The binder covers a mixed surface on a Trm112 family protein from Gammaproteobacteria. It takes in a hydrophobic stretch near the N-terminus, an adjoining helix with both small and acidic side chains, an arginine-bearing strand region, and a nonpolar patch toward the C-terminus.

Target sequence: MGLFDFLLSDDARKDAVAVEIDLEAGVLERCDVCRAVFDRGHDDRLPAADALAHELFDRNDPRVALFRGDRDELLRRLRSAREPIPYNCICEDAG

Starting binder, an 83-residue minibinder: SSPRARMLSVNAMLSMEDALELMEEVSEKKAKKILKAQKFRYRETREELEKNPSENAKYLKILDMMYREFLKEVRRILERKSQ

Here is the predicted structure of the unmutated complex.
Amino acid sequence: MGLFDFLLSDDARKDAVAVEIDLEAGVLERCDVCRAVFDRGHDDRLPAADALAHELFDRNDPRVALFRGDRDELLRRLRSAREPIPYNCICEDAG
Amino acid sequence: SSPRARMLSVNAMLSMEDALELMEEVSEKKAKKILKAQKFRYRETREELEKNPSENAKYLKILDMMYREFLKEVRRILERKSQ
């Protein structure tokens, strides 16, 4: 559901959806300056992310249409999409 | 295809989309500060992808296309604010 979605593969679009859900649920954070996503280890928020994912499927939200009803795939991506996301924002801290 | 390279591109896209939304709502001065941060993030992301340029060729193209479109939108936003 984004301005640049037309440039992304299906895998990238699915990961983008997972990251958006994680942001909304508080699993991931966004930098106030550069708006990049970073992961401070809020695993206690994963149940909220799971609940939001199920809600989106239950109401047929367009954001999850790409998954074609495969809830387990989205739930897996809520966890796996985090792996390469950095712990710290590096916008002004990188040399 | 590398999951790391894919997520670098996804993170860049999500940050650019959010930055555009924020720039619409803030002063021209604040929008230019956000733009400066986005230029820095683009360069850092591109430098990381260039460590494996053959493997990341697809993601380098996507990143550059996203950044080009991002800059076009920023220009439109800043022009509206200067009127």
């Amino acid at each position: 559901m984004g301005l640049f979605d037309f440039l992304l593969s299906d895998d990238a679009r699915k990961d983008a959806v997972a990251v958006e859900i994680d942001l909304e649920a508080g699993v991931l954070e966004r930098c106030d300056v550069c708006r990049a996503v970073f992961d401070r280890g809020h695993d206690d928020r994963l149940p909220a992310a799971d609940a939001l994912a199920h809600e989106l499927f239950d109401r047929n939200d367009p954001r999850v249409a790409l998954f074609r009803g495969d809830r387990d795939e989205l739930l897996r991506r809520l966890r796996s999409a985090r792996e390469p996301i950095p712990y710290n924002c590096i916008c002004e801290d990188a040399g | 295809s590398s999951p790391r390279a894919r997520m670098l591109s996804v993170n860049a896209m999500l940050s650019m989309e959010d930055a555009l939304e924020l720039m619409e709502e803030v002063s021209e001065k604040k929008a230019k500060k956000i733009l400066k941060a986005q230029k820095f993030r683009y360069r850092e992301t591109r430098e990381e992808l260039e460590k494996n340029p053959s493997e990341n060729a697809k993601y380098l193209k996507i990143l550059d296309m996203m950044y080009r479109e991002f800059l076009k939108e920023v220009r439109r936003i800043l022009e509206r604010k200067s009127q």

The binder's first helix makes most of the starting contacts, reaching from target F4 and L8, across A12 to E20, to R30, R35 and V37. Its second helix lies against target V33, C34 and I90, and its third meets target F4 and L7. All structures and binding effects described here are a prediction model's estimates, and none is a measurement. Substitutions always refer to the binder, and each variant is made from, and compared with, the best design so far.

## Variant 1: E73G

E73G leaves computed binding about the same. The glutamate, in the third helix, only grazes target L3, and glycine keeps no consistent contact. This peripheral side chain appears to contribute little, and the starting design is retained.

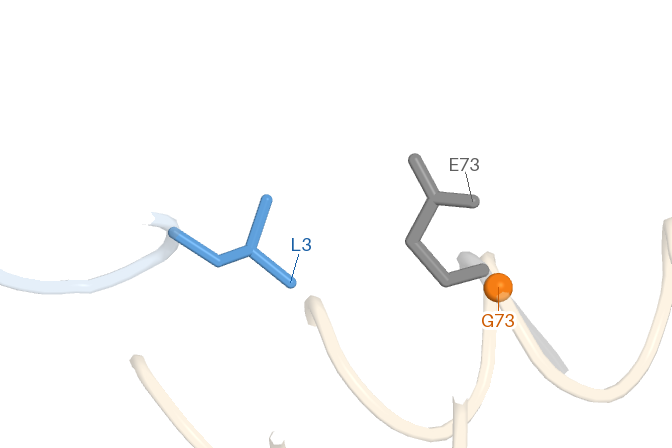
E73G is shown near target L3, with the old side chain in gray, the new one in orange and target residues in blue. In every panel, a dashed line is a polar contact in that particular model; the description keeps to bonds found in a majority of the models.

## Variant 2: A19W and I62L

A19W with I62L is strongly disfavored by the calculation. Originally, A19 in the first helix brushes target R35, and I62 in the third brushes target L7 and L8. The variant cannot be placed on the target with confidence, so its contacts cannot be read. Tryptophan may be too bulky for an alanine site, but neither substitution is tested alone. Both are dropped.

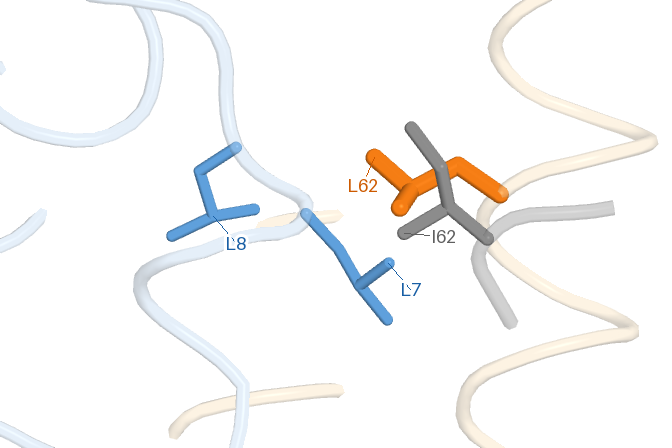
Close-up of I62L with target L7 and L8.

## Variant 3: E44Y

E44Y is predicted to boost binding. The glutamate in the second helix has no lasting contact with the target, whereas tyrosine rests against target I90. An aromatic ring suits an aliphatic neighbor better than a carboxylate does, and the gain plausibly comes from covering more nonpolar surface. This variant becomes the best design so far.

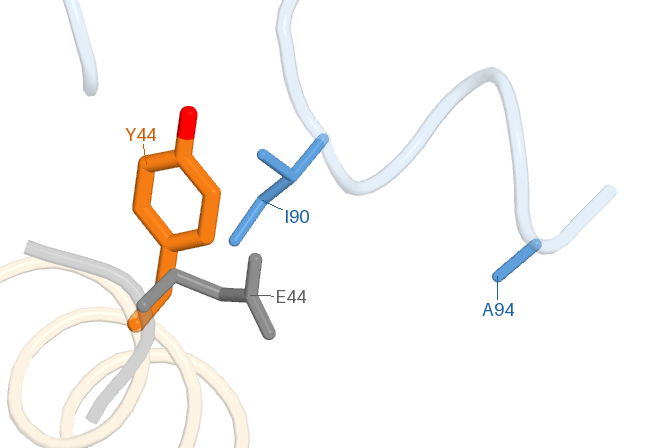
Close-up of E44Y with target I90 and A94.

## Variant 4: R4E and L14A

With R4E and L14A, the modelled interaction gets much weaker. Position 4 moves closer to target P84. In mid-helix, however, L14 had lain against target V19 and E20 and hydrogen-bonded through its backbone to target R30, while alanine only skims R30. Binder E17 also loses its bond to the backbone of target F4. Removing the leucine's hydrophobic bulk is a likely cause, although the charge reversal at position 4 may contribute. Neither change is kept.

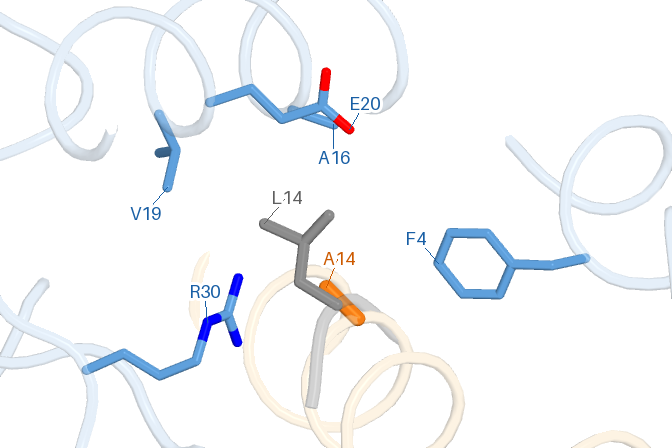
Close-up of L14A with target F4, A16, V19, E20 and R30.

## Variant 5: L14M and S15A

L14M with S15A ranks about level with the best design so far. Methionine keeps the contacts with target V19 and E20 and reaches A16, though the backbone bond to R30 is absent. Alanine at 15 touches target R35 and A36, where serine touched R35. Together with variant 4, this suggests that a sizeable nonpolar side chain at 14 matters more than that hydrogen bond. The pair is not adopted.

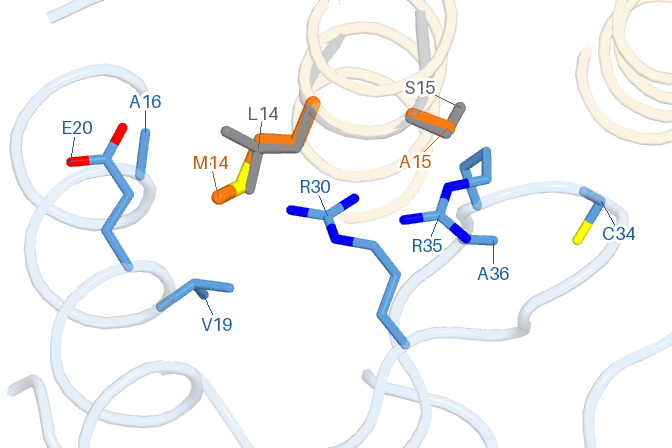
Close-up of L14M and S15A with target A16, V19, E20, R30, C34, R35 and A36.

## Variant 6: D18S and I62T

Computed binding goes up with D18S and I62T. In the first helix, D18 forms salt bridges with target R30 and R35; serine stays against both arginines and hydrogen-bonds to R35. In the third helix, threonine settles against target L7, which isoleucine only grazed. Exposed salt bridges can yield little once the cost of shedding water is paid, which may explain why these are dispensable. The gain cannot be assigned to either substitution, and both are carried forward.

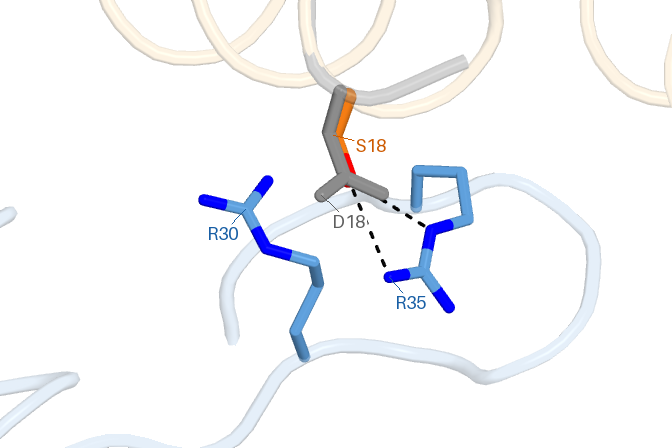
Close-up of D18S with target R30 and R35.

## Variant 7: N11I

N11I ranks lower. N11, in the first helix, touches target V37 and hydrogen-bonds to its backbone. Isoleucine gives up that bond while reaching target V19 and I85, and binder M7 loses contact with those same residues. The new hydrophobic contacts thus seem to replace existing ones, at the price of a backbone polar group left without its partner. Asparagine stays.

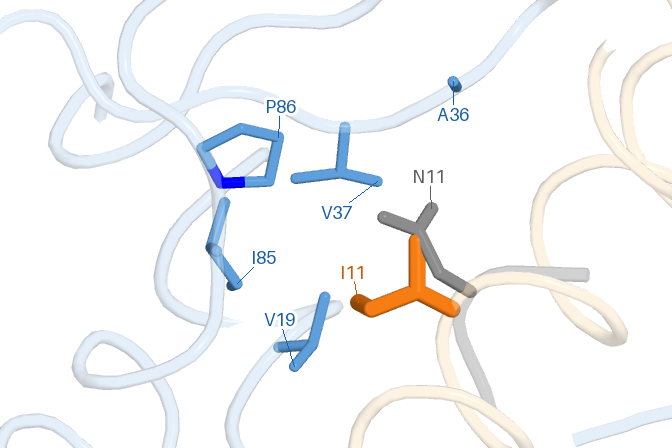
Close-up of N11I with target V19, A36, V37, I85 and P86.

## Variant 8: F40Q and R41M

F40Q with R41M is predicted to diminish binding. In the second helix, F40 lies against target A94 at this stage, whereas glutamine makes only glancing contact with I90 and C91. Methionine at 41 keeps the arginine's contact with target A36 and adds I90, while binder M7 slips away from target V19. Losing the aromatic ring may outweigh the added contact, but the two effects are not separated. The pair is discarded.

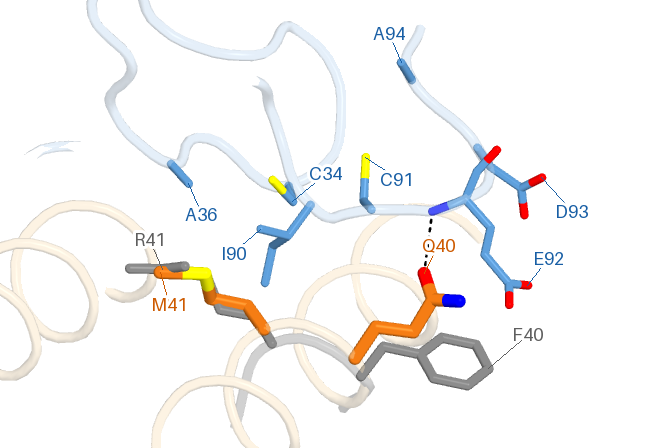
Close-up of F40Q and R41M with target C34, A36 and I90 through A94.

## Variant 9: S15A

S15A alone makes no appreciable difference to predicted binding. Serine and alanine both fit against target R35 and A36, so the hydroxyl appears unnecessary in this part of the first helix. Serine is retained.

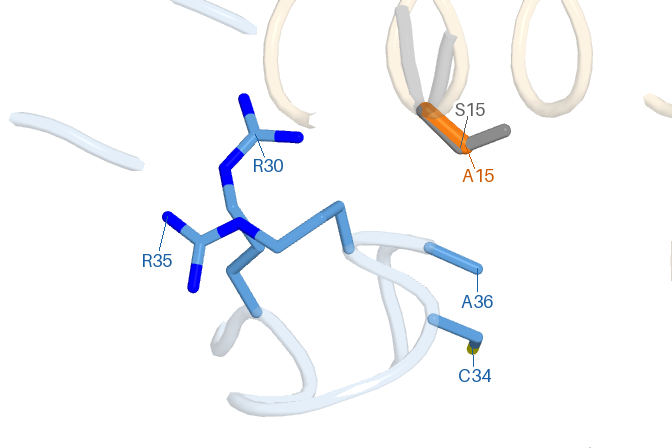
Close-up of S15A with target R30, C34, R35 and A36.

## Variant 10: E17D

The calculation is essentially indifferent to E17D. E17, in the first helix, hydrogen-bonds to the backbone of target L3 and F4 and touches F4, but it also sits near the like charges of target D5 and E20. The shorter aspartate keeps the L3 bond, meets target G2 and is clear of those acids. Lost contact and relieved repulsion may roughly cancel. Glutamate remains.

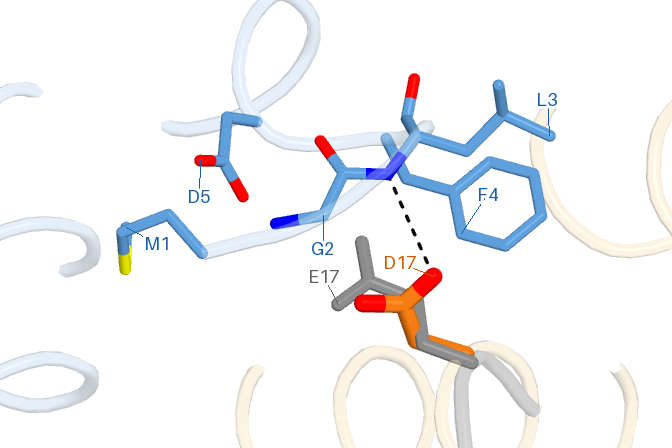
Close-up of E17D with target M1, G2, L3, F4 and D5.

## Variant 11: N11Y

N11Y sends computed binding down sharply. Tyrosine contacts target V19, V37 and I85 and hydrogen-bonds to the backbone of A81, and binder S15 gains a bond to the backbone of target C34. Yet the asparagine's bond to V37 is gone, and binder M7 again loses target V19 and I85. New hydrogen bonds elsewhere apparently cannot make up for the original arrangement, and the substitution is dropped.

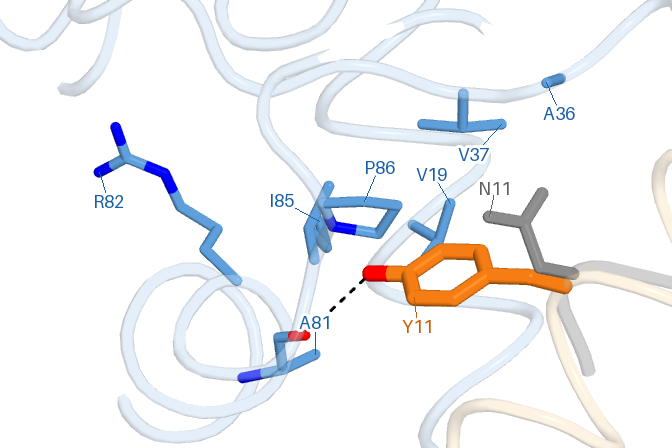
Close-up of N11Y with target V19, A36, V37, A81, R82, I85 and P86.

## Variant 12: F40N and R41F

With F40N and R41F, the modelled interaction is about as strong as before. Asparagine keeps the contact with target A94, while phenylalanine at 41 extends beyond target A36 to C34 and I90. Binder A37 also gains target C91. A ring at 41 may compensate for the one removed at 40, a possibility that variant 8 lacked. Binder M7 loses target V19 in both variants, so that loss does not explain their difference. The best design so far is unchanged.

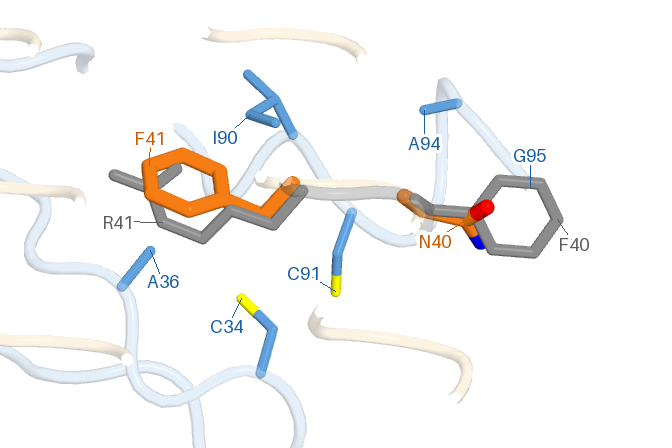
Close-up of F40N and R41F with target C34, A36, I90, C91, A94 and G95.

## Variant 13: M13A

M13A is favored by the calculation. Alanine in the first helix touches target F4 and L8 just as methionine did. Binder R4 now meets target P84, and binder E17 shifts toward target L3, losing its contact and hydrogen bond with F4 but also moving away from the like charge of D5. A small, helix-favoring residue may let the helix seat more comfortably, though the contacts do not establish the cause. A13 is carried forward.

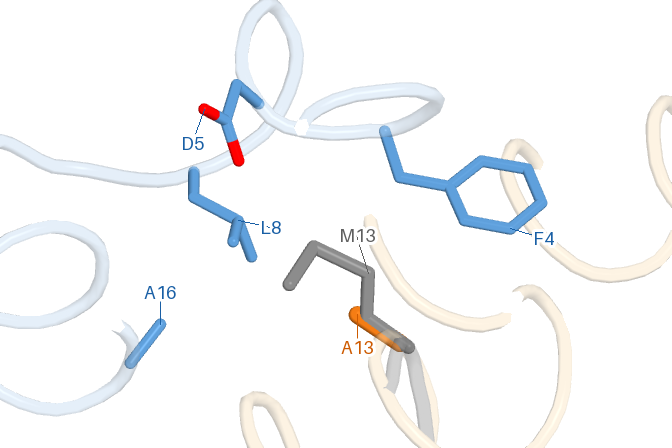
Close-up of M13A with target F4, D5, L8 and A16.

## Variant 14: S15N

S15N ranks far lower. Asparagine holds on to target R35 but loses A36. The disturbance spreads along the helix: binder N11 loses both its contact and its hydrogen bond with target V37, and binder M7 loses target V19. Since alanine is tolerated here, the likely problem is a larger side chain pushing the helix off the target strand. Serine stays.

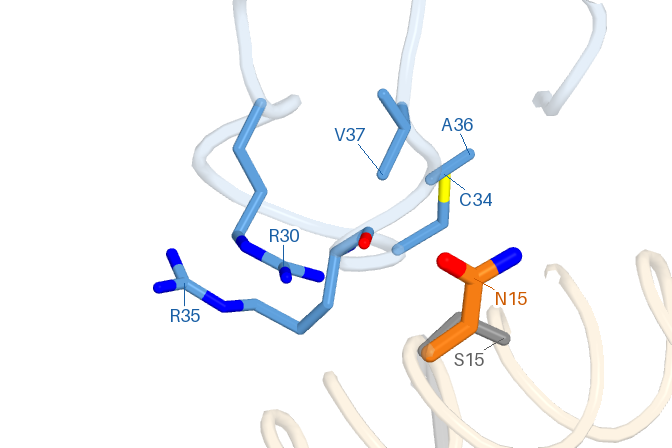
Close-up of S15N with target R30, C34, R35, A36 and V37.

## Variant 15: E17L and L22P

E17L with L22P is predicted to diminish binding greatly. Leucine at 17 adds target M1 and F4 to the glutamate's contact with L3, but proline at 22 loses the contact that leucine made with target R35. Binder S15 and R41 lose target A36 and C34, respectively, although S15 and S18 gain hydrogen bonds. Proline lacks the amide hydrogen needed within a helix and may distort this one, but its effect is not isolated from that of E17L. Neither is kept.

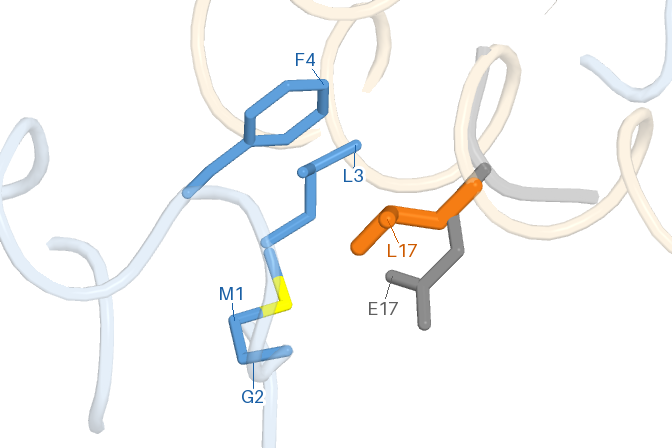
Close-up of E17L with target M1, G2, L3 and F4.

## Variant 16: N11V

The modelled interaction weakens greatly with N11V. Valine still touches target V37, but its side chain cannot hydrogen-bond to the backbone there. Binder M7, L14 and S15 also lose interactions with target V19, R30 and R35, respectively. Because a compact replacement is disfavored along with the larger ones, the missing bond to V37 is a better common explanation than bulk. N11 is retained.

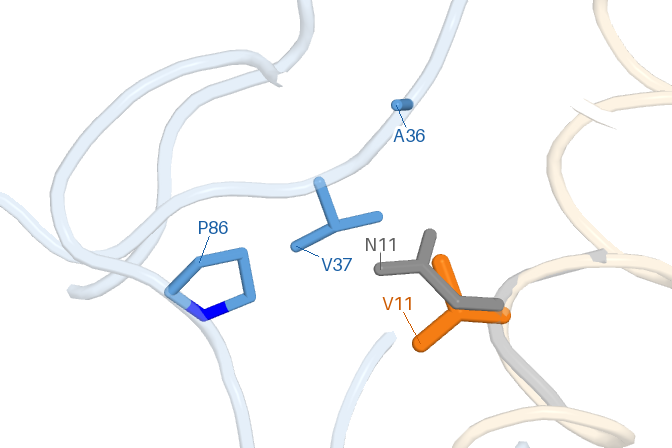
Close-up of N11V with target A36, V37 and P86.

## Variant 17: S15A

S15A, now in the design carrying A13, again leaves computed binding essentially unchanged. Contacts with target R35 and A36 persist, supporting the inference that small size matters more than polarity here. The substitution is not adopted.

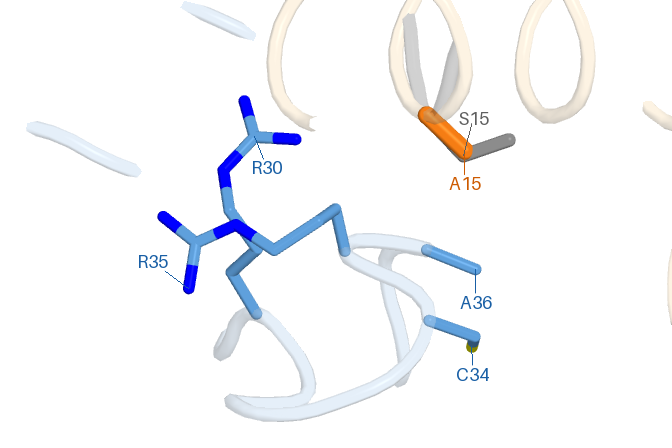
Close-up of S15A with target R30, C34, R35 and A36.

## Variant 18: N11S and A37D

The calculation heavily disfavors N11S with A37D. Serine loses the asparagine's hold on target V37 and finds no stable replacement. In the second helix, alanine sits against target V33 and C34, whereas aspartate keeps only C34. Binder R4, M7 and L14 lose interactions as well. Serine may be too short to reach the target backbone, and a charge may fit poorly beside V33; either or both could be responsible. Both are dropped.

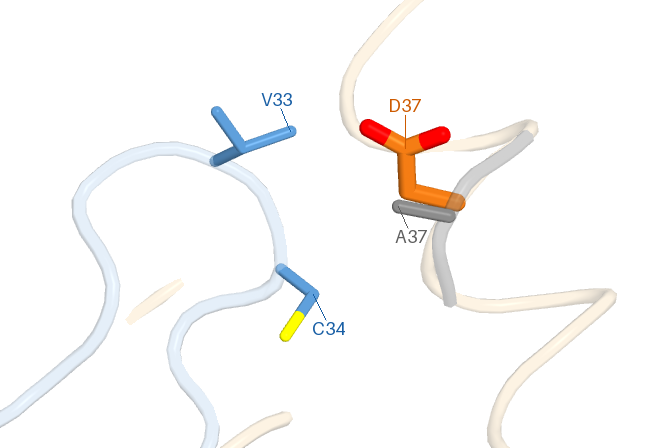
Close-up of A37D with target V33 and C34.

## Variant 19: L8M

L8M ranks about the same as the best design so far. Neither side chain at this first-helix position makes sustained contact with the target, and binder R4 loses target P84 with no evident cost. Leucine is retained.

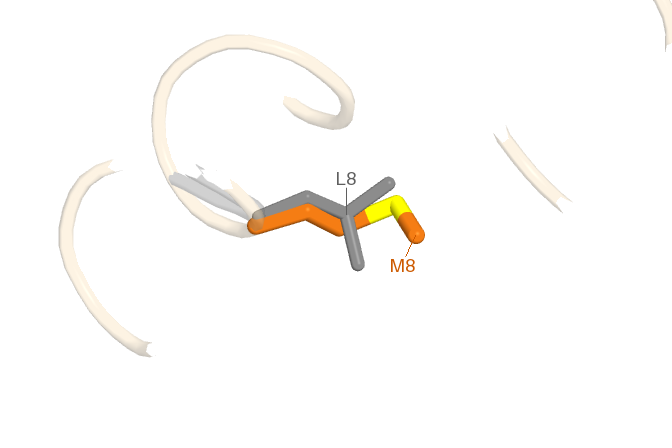
Close-up of L8M, with no target residue near enough to be drawn.

## The resulting design

The best design overall is variant 13, which combines E44Y, D18S, I62T and M13A. It ranks far above the starting binder, and its interface is predicted with confidence.

Final sequence: SSPRARMLSVNAALSMESALELMEEVSEKKAKKILKAQKFRYRYTREELEKNPSENAKYLKTLDMMYREFLKEVRRILERKSQ

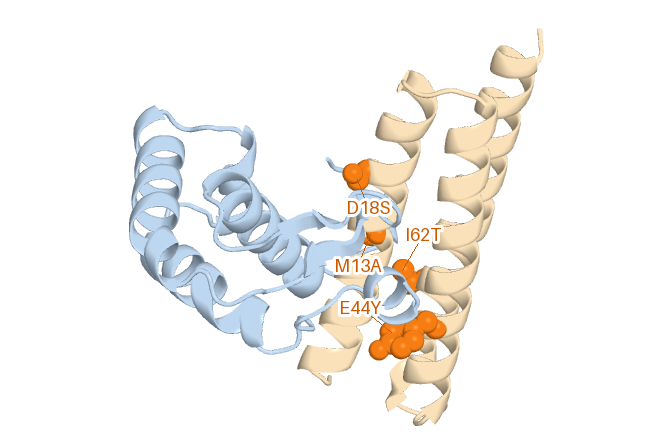
The whole final complex, with the target in pale blue, the binder in pale orange and the side chains that differ from the start as orange spheres.

## What the predictions favor

The predictions favor a first helix held close to the target, with asparagine at binder position 11 bonding to the backbone of target V37. They favor leucine or methionine at 14 against target V19 and E20, alanine over methionine at 13 beside target F4 and L8, and serine or alanine at 15 against target R35 and A36. Position 17 accepts either acidic residue. Serine at 18, facing target R30 and R35, is favored together with threonine at 62, facing target L7, so those arginines need not be met with an acid. Binder R6, which forms a salt bridge with target D15, and M7, M65 and M66, which cover hydrophobic surface, also line the modelled interface but are never varied.

On the second helix, the calculation prefers tyrosine at 44 against target I90 and appears to favor keeping an aromatic ring at 40 or 41. Positions 8 and 73 tolerate the changes tried.

The clearest things to avoid are replacing N11, even with residues that make extra hydrophobic contacts, and enlarging position 15. Alanine at 14, tryptophan at 19, proline at 22 and aspartate at 37 also warrant caution, although each is disfavored by the calculation only as part of a pair.